Designing a minibinder against a Pseudomonas DUF1652 protein

A cysteine, the only one at the site we will be looking at, sat on a helix of our target, a DUF1652 domain-containing protein from Pseudomonas.

Here is the target sequence: MSALQLRKALESAFRPLSCDCTLSADGTLTIKLYEPCSGRVDLLVTAVRGDILASSSALSSLIEELSFEIDACRRSFSQIGRR

And here is the 73-residue starting minibinder: PPVLVKIRKESIASVDSLKKRLEKKGIEYIIKEKGENFSIIIGSPDLSDDEIVETFEKILKPLEEEAEAKRLN

Predicted structure:
Amino acid sequence: MSALQLRKALESAFRPLSCDCTLSADGTLTIKLYEPCSGRVDLLVTAVRGDILASSSALSSLIEELSFEIDACRRSFSQIGRR
Amino acid sequence: PPVLVKIRKESIASVDSLKKRLEKKGIEYIIKEKGENFSIIIGSPDLSDDEIVETFEKILKPLEEEAEAKRLN
């Protein structure tokens, strides 16, 4: 699976967010999900092992975990009472 | 507004150093350990989302480089 296919999969899963994927020299990926209109970054994932590119099931598991954590994060941070 | 960051535990040499640097910059954080990852929620009442992400990346990059150097040795 290529980095382009990864980007398309992530953008499809997290629509309407845009995905920016960068491959580092050490073979790890940095994934950033952001809102294209405002530029607001909702998610930054660093040092992702490139082996997720070898398995669609690993990719699907990652997407499901990230979706759950994003929802939980927004609820938790609102409840902290940042006034 | 909060930003979710997910990093592998082996990507930084010390989470305490990360916490101290975030606090020095006035960034609020919640860090949870999930398996081989830290799940980090960061935010600030005073900084825009772009400023928060830029500041976090500046804090994180030298820590990642330090951890990478240790793995090579």

Every structure and every change in binding described here was computed, and none was measured. Each step altered the best design so far, which I will call the parent, and substitutions always refer to the binder.

Step 1. R8K/G43D left predicted binding about unchanged. It exchanged one positive side chain for another on the binder's first strand and put an acid on its third. Neither design could be placed reliably on the target, so there were no contacts to compare, and the starting design remained the parent.

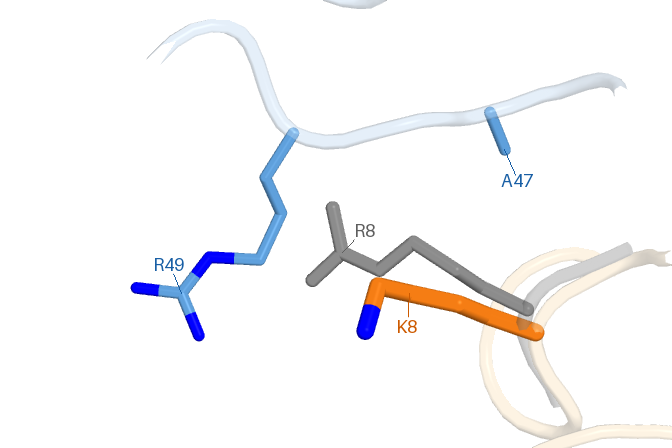
R8K near target Ala47 and Arg49, with the old side chain gray, the new one orange and target residues blue. Throughout, dashed lines are the polar contacts of just the one model drawn; the text counts only contacts that most of the models share.

Step 2. E57L brought a large predicted gain and was carried forward. The binder now had a definite position, with the new leucine, on its second helix, resting against Leu44 on a target strand. Burying a charge against a hydrocarbon side chain is costly, so leucine probably allowed an approach that glutamate had discouraged.

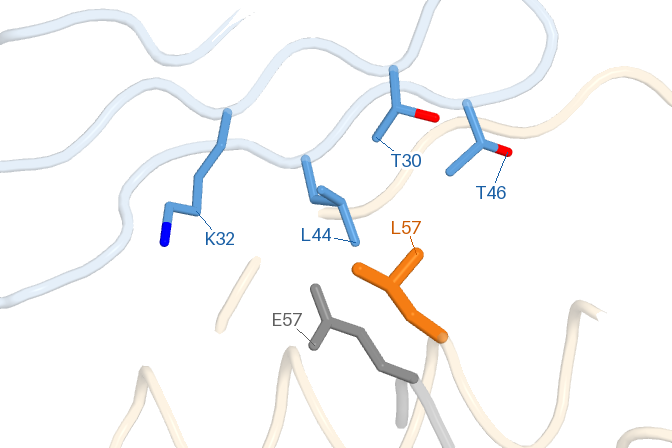
E57L with target Thr30, Lys32, Leu44 and Thr46.

Step 3. V53Y was predicted to be severely damaging and was dropped. Binder Val53, a helical turn from Leu57, had nestled against target Val41 and Leu44. With tyrosine there, no dependable arrangement of the complex emerged. The likely reading is that the ring was too large for the space.

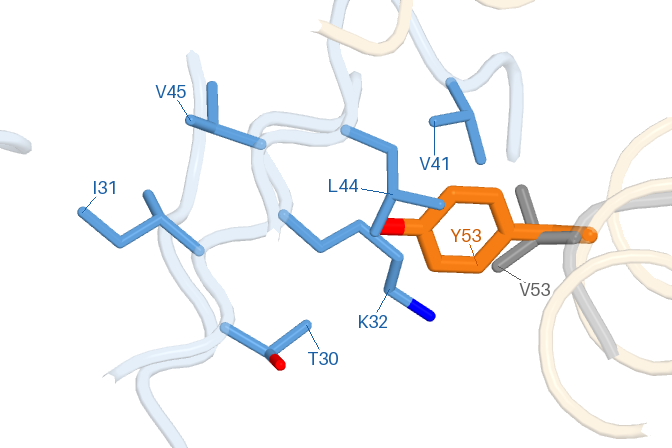
V53Y laid onto the parent's pose, among target Thr30, Lys32, Val41 and Leu44.

Step 4. L4M/I41M was predicted to be tolerated, without benefit, so the parent stayed. On the first strand, binder Leu4 had touched target Leu43, Glu69, Ile70 and Cys73. Methionine kept Leu43, Cys73 and the backbone hydrogen bond to target Leu44, while binder Lys6 lost some packing on the target helix. Position 41 made no lasting contact either way.

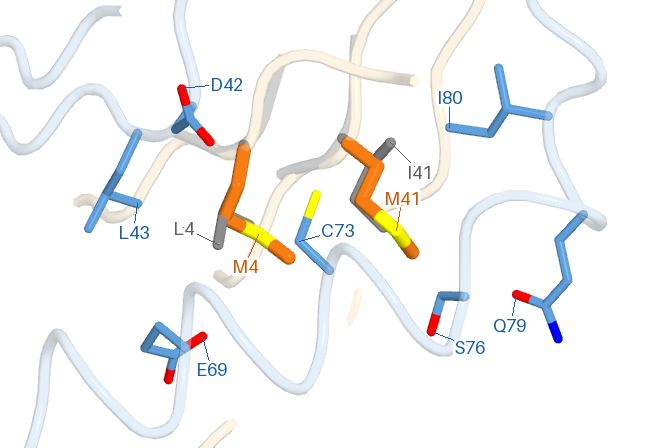
L4M/I41M with target Leu43, Glu69, Cys73, Ser76 and Ile80.

Step 5. With L4F/D50N the modelled interface deteriorated, and the pair was set aside. Phenylalanine added a backbone hydrogen bond to target Asp42 but lost touch with Ile70. On the binder's second helix, Asp50's salt bridge to target Lys32 became a neutral hydrogen bond. Either a poorly fitting ring or the missing charge could have been responsible.

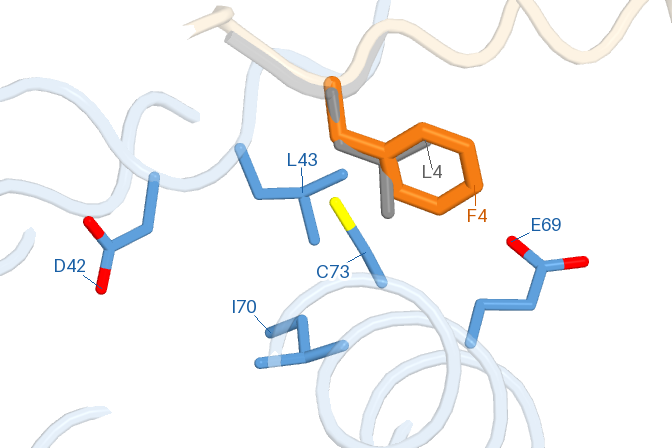
L4F beside target Asp42, Leu43, Glu69, Ile70 and Cys73.

Step 6. R8E/K34H made no real difference to predicted binding and was not retained. Binder Arg8 had only grazed the target, whereas glutamate hydrogen-bonded to the backbone of target Ala47 and Arg49 and leaned on Val48. On the second strand, however, histidine gave up binder Lys34's salt bridge to target Glu69. The effects may have cancelled.

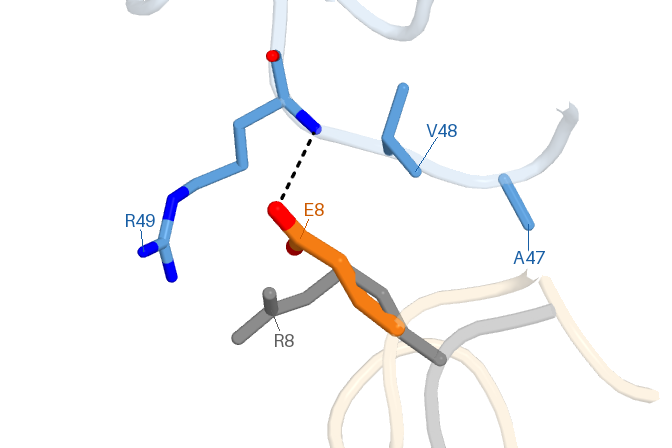
R8E alongside target Ala47, Val48 and Arg49.

Step 7. Predicted binding was improved by K6R/S39L, which became the parent. Arginine preserved the backbone pairing with target Leu44 and Thr46, and formed salt bridges to both Glu65 and Glu69 of the target helix, where lysine had bridged only to Glu65. On the third strand, leucine lay against that same Glu69, which serine had scarcely reached. Arginine's broad charged group plausibly suited the neighbouring acids, though the credit could belong to either substitution.

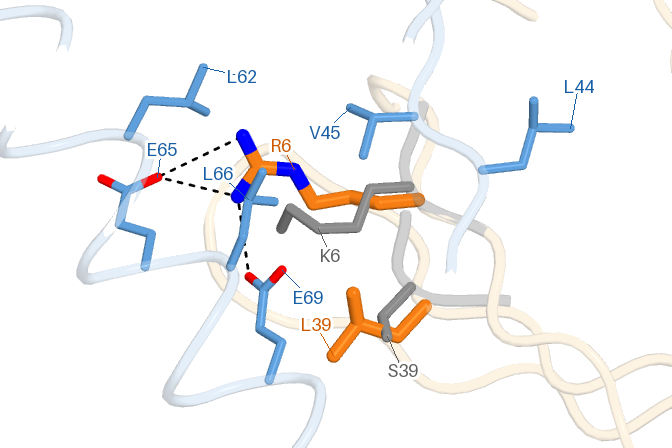
K6R/S39L with target Leu44, Val45, Glu65, Leu66 and Glu69.

Step 8. V3Y/E64T produced a large predicted loss and was discarded. Binder Val3 had simply rested on target Val41; tyrosine also hydrogen-bonded to that residue's backbone and reached Asp42. But the binder shifted, and its Asp49 lost hold of target Val41. Binder position 64 only skimmed the surface before and after, which suggests, without proving, that the bulky ring caused the displacement.

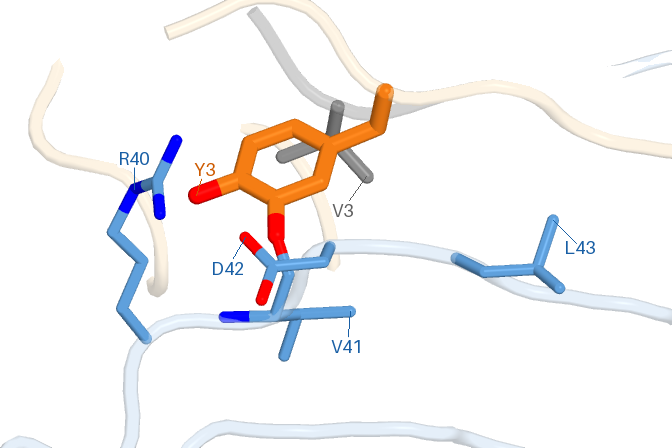
V3Y next to target Arg40, Val41, Asp42 and Leu43.

Step 9. I7T/L60A was predicted to be helpful, and both substitutions were kept. On the first strand, isoleucine had hardly met target Thr46, while threonine hydrogen-bonded to its backbone and side chain. Alanine, on the second helix, gave up binder Leu60's contact with the same residue. A polar partner may have suited Thr46 better than a hydrophobic covering, but the two changes were not separated.

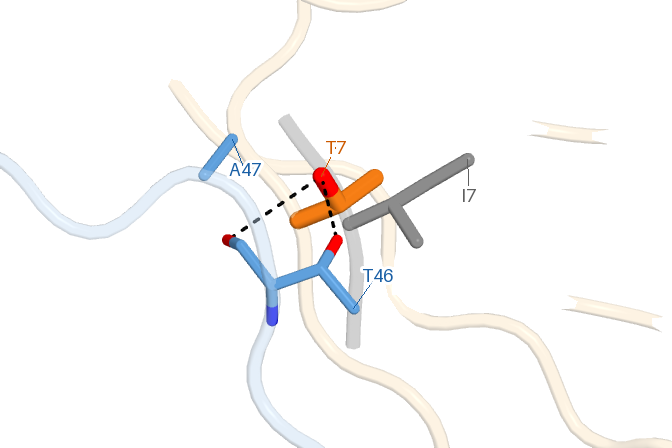
I7T with target Thr46 and Ala47.

Step 10. L4V/D50E reduced predicted binding, leaving the parent in place. Valine retained target Leu43 and Cys73, and added contact with Phe77 and a backbone bond to Asp42, but no longer reached Glu69. Glutamate maintained the salt bridge to target Lys32. The shorter, branched side chain at position 4 therefore seemed the likelier cause.

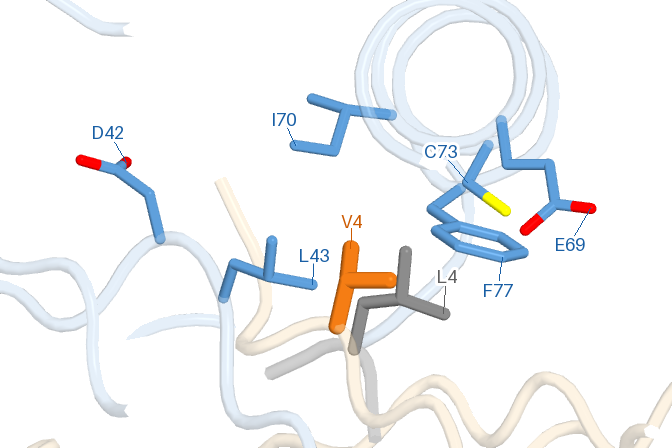
L4V among target Leu43, Glu69, Cys73 and Phe77.

Step 11. The modelled interface improved with V3I/I41Y, giving a new parent. Isoleucine sat on target Val41 just as valine had. The clearer change was on the third strand, where binder Ile41 had lacked a steady partner and tyrosine reached target Cys73 and Phe77. Covering that sulfur-containing and aromatic patch probably helped, although Ile3 may have contributed.

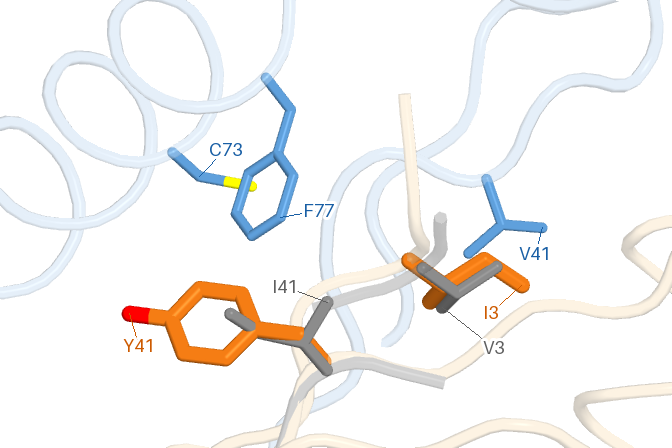
V3I/I41Y with target Val41, Cys73 and Phe77.

Step 12. P2W was predicted to be harmful and was rejected. Tryptophan kept proline's contact with target Phe77 and the backbone hydrogen bond to Arg40. Elsewhere, binder Pro1 lost its own bond to Arg40, and binder Glu68 came near the similarly charged target Asp26. Proline's rigidity may have served this terminal loop better than extra bulk.

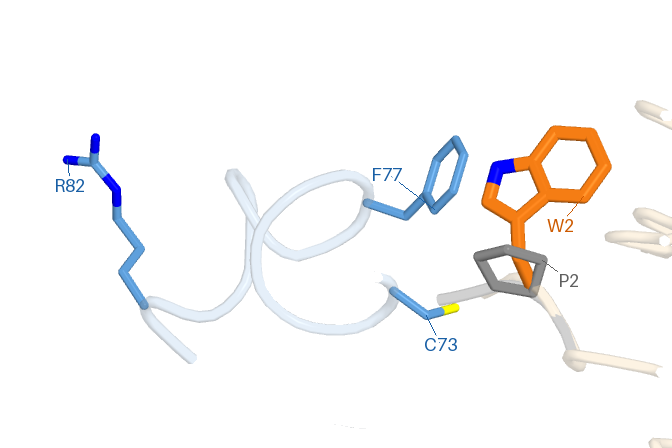
P2W near target Cys73, Phe77 and Arg82.

Step 13. With R8F/L57F, predicted binding was sharply reduced, and the parent stood. Binder Phe8 removed a positive charge from beside target Arg49 but sacrificed a hydrogen bond to the backbone of Ala47. Binder Phe57 still met target Leu44 and extended to Thr30. Crowding under the helix was one possibility, but the contacts alone did not explain so large a loss.

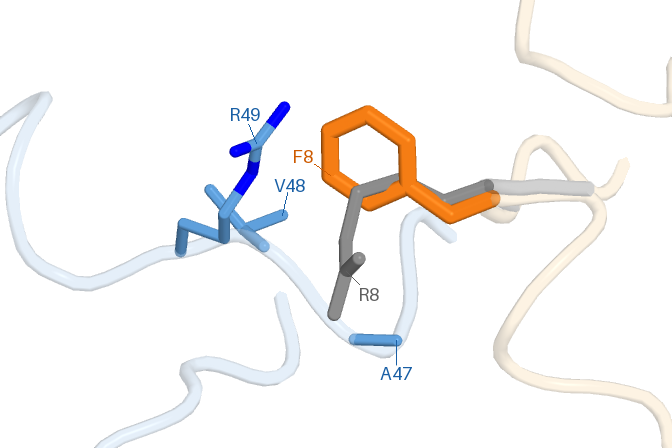
R8F beside target Ala47, Val48 and Arg49.

Step 14. D50E/N73Q was predicted to be advantageous and was adopted. This time glutamate lost the salt bridge to target Lys32, and the binder's last residue had no stable contact in either form. Binder Pro1 moved from target Arg40 to Arg74, binder Pro2 gained target Cys73 and Ile80, and binder Arg8's charge no longer lay close to target Arg49. Any benefit thus appeared to be indirect.

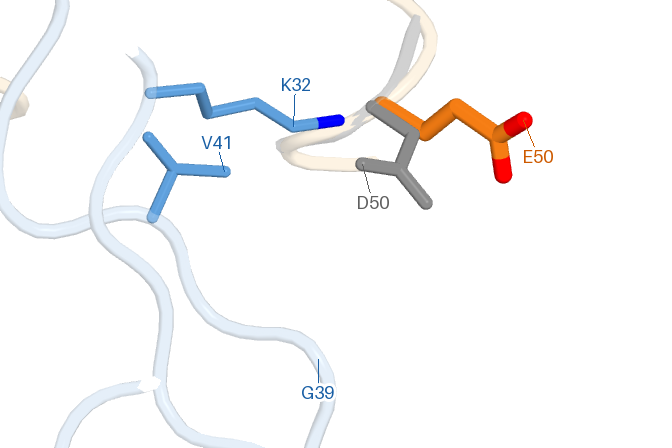
D50E with target Lys32, Gly39 and Val41.

Step 15. D46E was predicted to be harmless but no better, so aspartate stayed. In this binder loop, both acids merely brushed Arg83 at the end of the target chain. A slightly longer reach to the same charge created no firmer interaction.

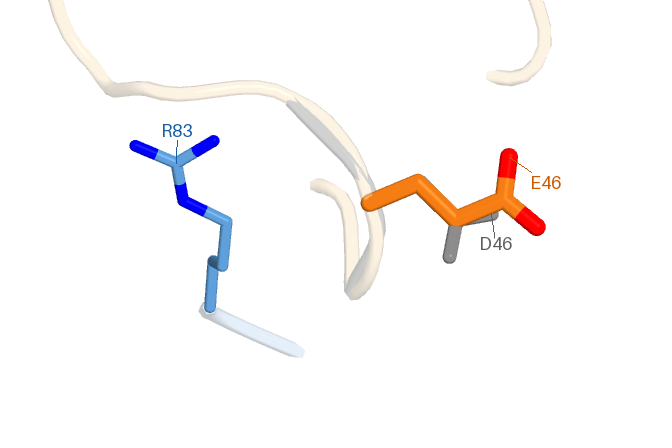
D46E near target Arg83.

Step 16. V5I/D49T gave a predicted loss and went no further. Isoleucine touched target Leu44 as valine had. On the second helix, threonine preserved contact with target Arg40 and Val41, including the hydrogen bond to Val41's backbone, but lost the salt bridge to Arg82. Binder Pro1 also let go of Arg82, and binder Thr7 of target Thr46's backbone. The missing charge was a plausible cause, though it was not tested alone.

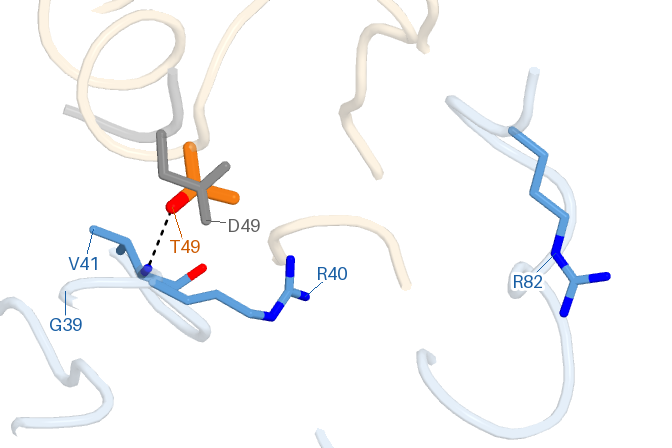
D49T among target Gly39, Arg40, Val41 and Arg82.

Step 17. Under L39F/D49A the modelled interface deteriorated greatly, and neither substitution was kept. Phenylalanine spread from target Glu69 onto Glu65. Alanine retained only target Arg40, losing the Arg82 salt bridge and both the packing and hydrogen bond with Val41, which binder Ile3 also left. Alanine thus removed more than threonine had, in keeping with the larger loss, although the new ring might also have hurt.

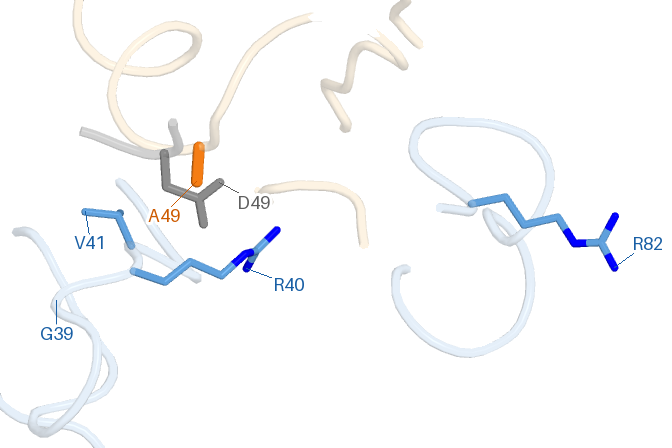
D49A with target Gly39, Arg40, Val41 and Arg82.

Step 18. Y41I/V53Y was predicted to be very damaging, so the parent was retained. Returning to isoleucine kept target Phe77 but gave up Cys73. Binder Tyr53 stayed on target Leu44 while trading Val41 for Lys32. Together with step 3, this suggested that tyrosine fitted badly at position 53, with the loss of binder Tyr41 perhaps adding to the cost.

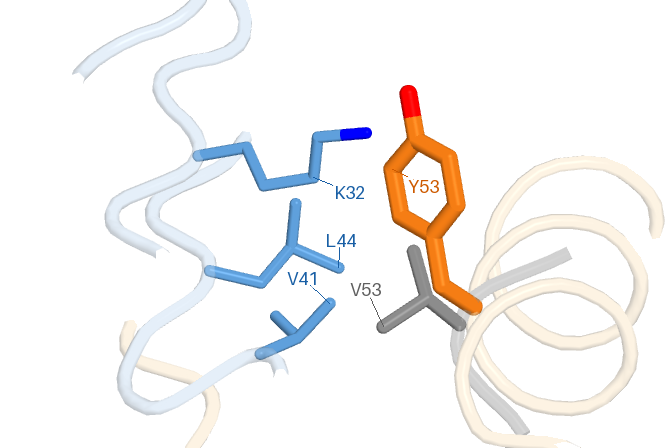
V53Y beside target Lys32, Val41 and Leu44.

Step 19. Predicted binding was reduced by L4I/K34H, which was not carried forward. Isoleucine maintained the backbone pairing and most of leucine's packing but lost target Glu69, while histidine removed the salt bridge to that same residue. K34H had been tolerated with a different partner in step 6, so the blame could not be firmly assigned.

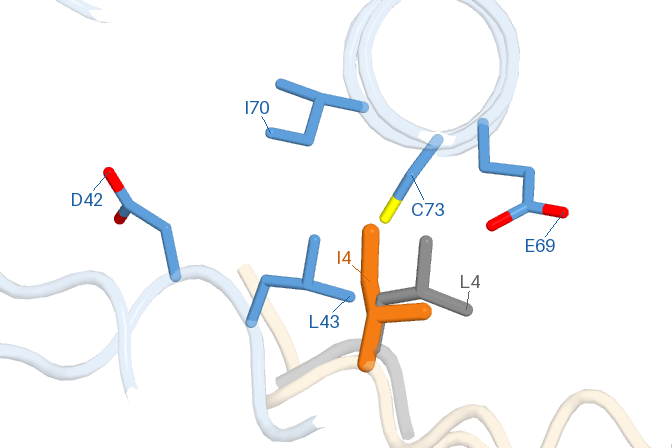
L4I with target Asp42, Leu43, Glu69, Ile70 and Cys73.

The best design overall was therefore the one from step 14, carrying V3I/K6R/I7T/S39L/I41Y/D50E/E57L/L60A/N73Q. Its predicted binding was far better than that of the start, and its interface was modelled with confidence.

Here is its sequence: PPILVRTRKESIASVDSLKKRLEKKGIEYIIKEKGENFLIYIGSPDLSDEEIVETFLKIAKPLEEEAEAKRLQ

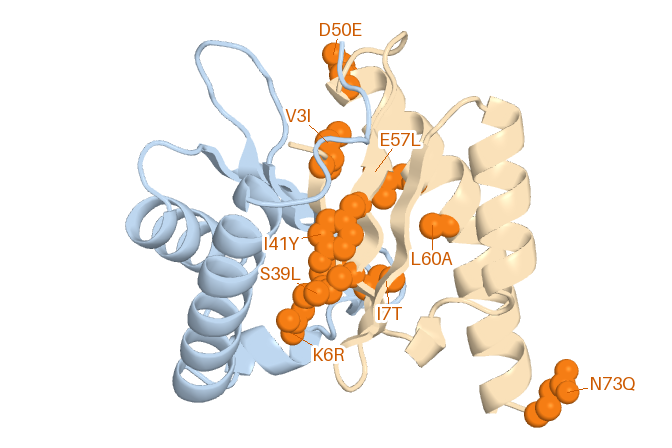
The whole final complex, with the target pale blue, the binder pale orange and side chains that differ from the start as orange spheres.

So what did this target want? The predictions favored a binder strand paired, backbone to backbone, with target Asp42, Leu44 and Thr46, and a hydrophobic cover over Leu44 made of binder Val5, Val53, Phe56 and Leu57. Leucine at 57 was the only gain traced to a single substitution. Toward the target's cysteine and nearby Phe77, they favored proline at binder position 2, leucine at 4 and tyrosine at 41, with methionine tolerated at 4.

Around that core, the predictions favored matched polar partners, though the evidence came from paired substitutions. Binder Arg6 met target Glu65 and Glu69, with binder Lys34 and Leu39 also on Glu69. Binder Thr7 hydrogen-bonded to target Thr46, and binder Asp49 engaged target Arg82 and the backbone of Val41.

They argued against glutamate at binder position 57, tyrosine at 53 and tryptophan at 2. Less certainly, they disfavored removing the acid at 49, placing valine or isoleucine at 4, and introducing aromatic rings at 3, 4, 8, 39 or 57. Where an aliphatic side chain already fitted, the modelled interface was better off without a ring in its place.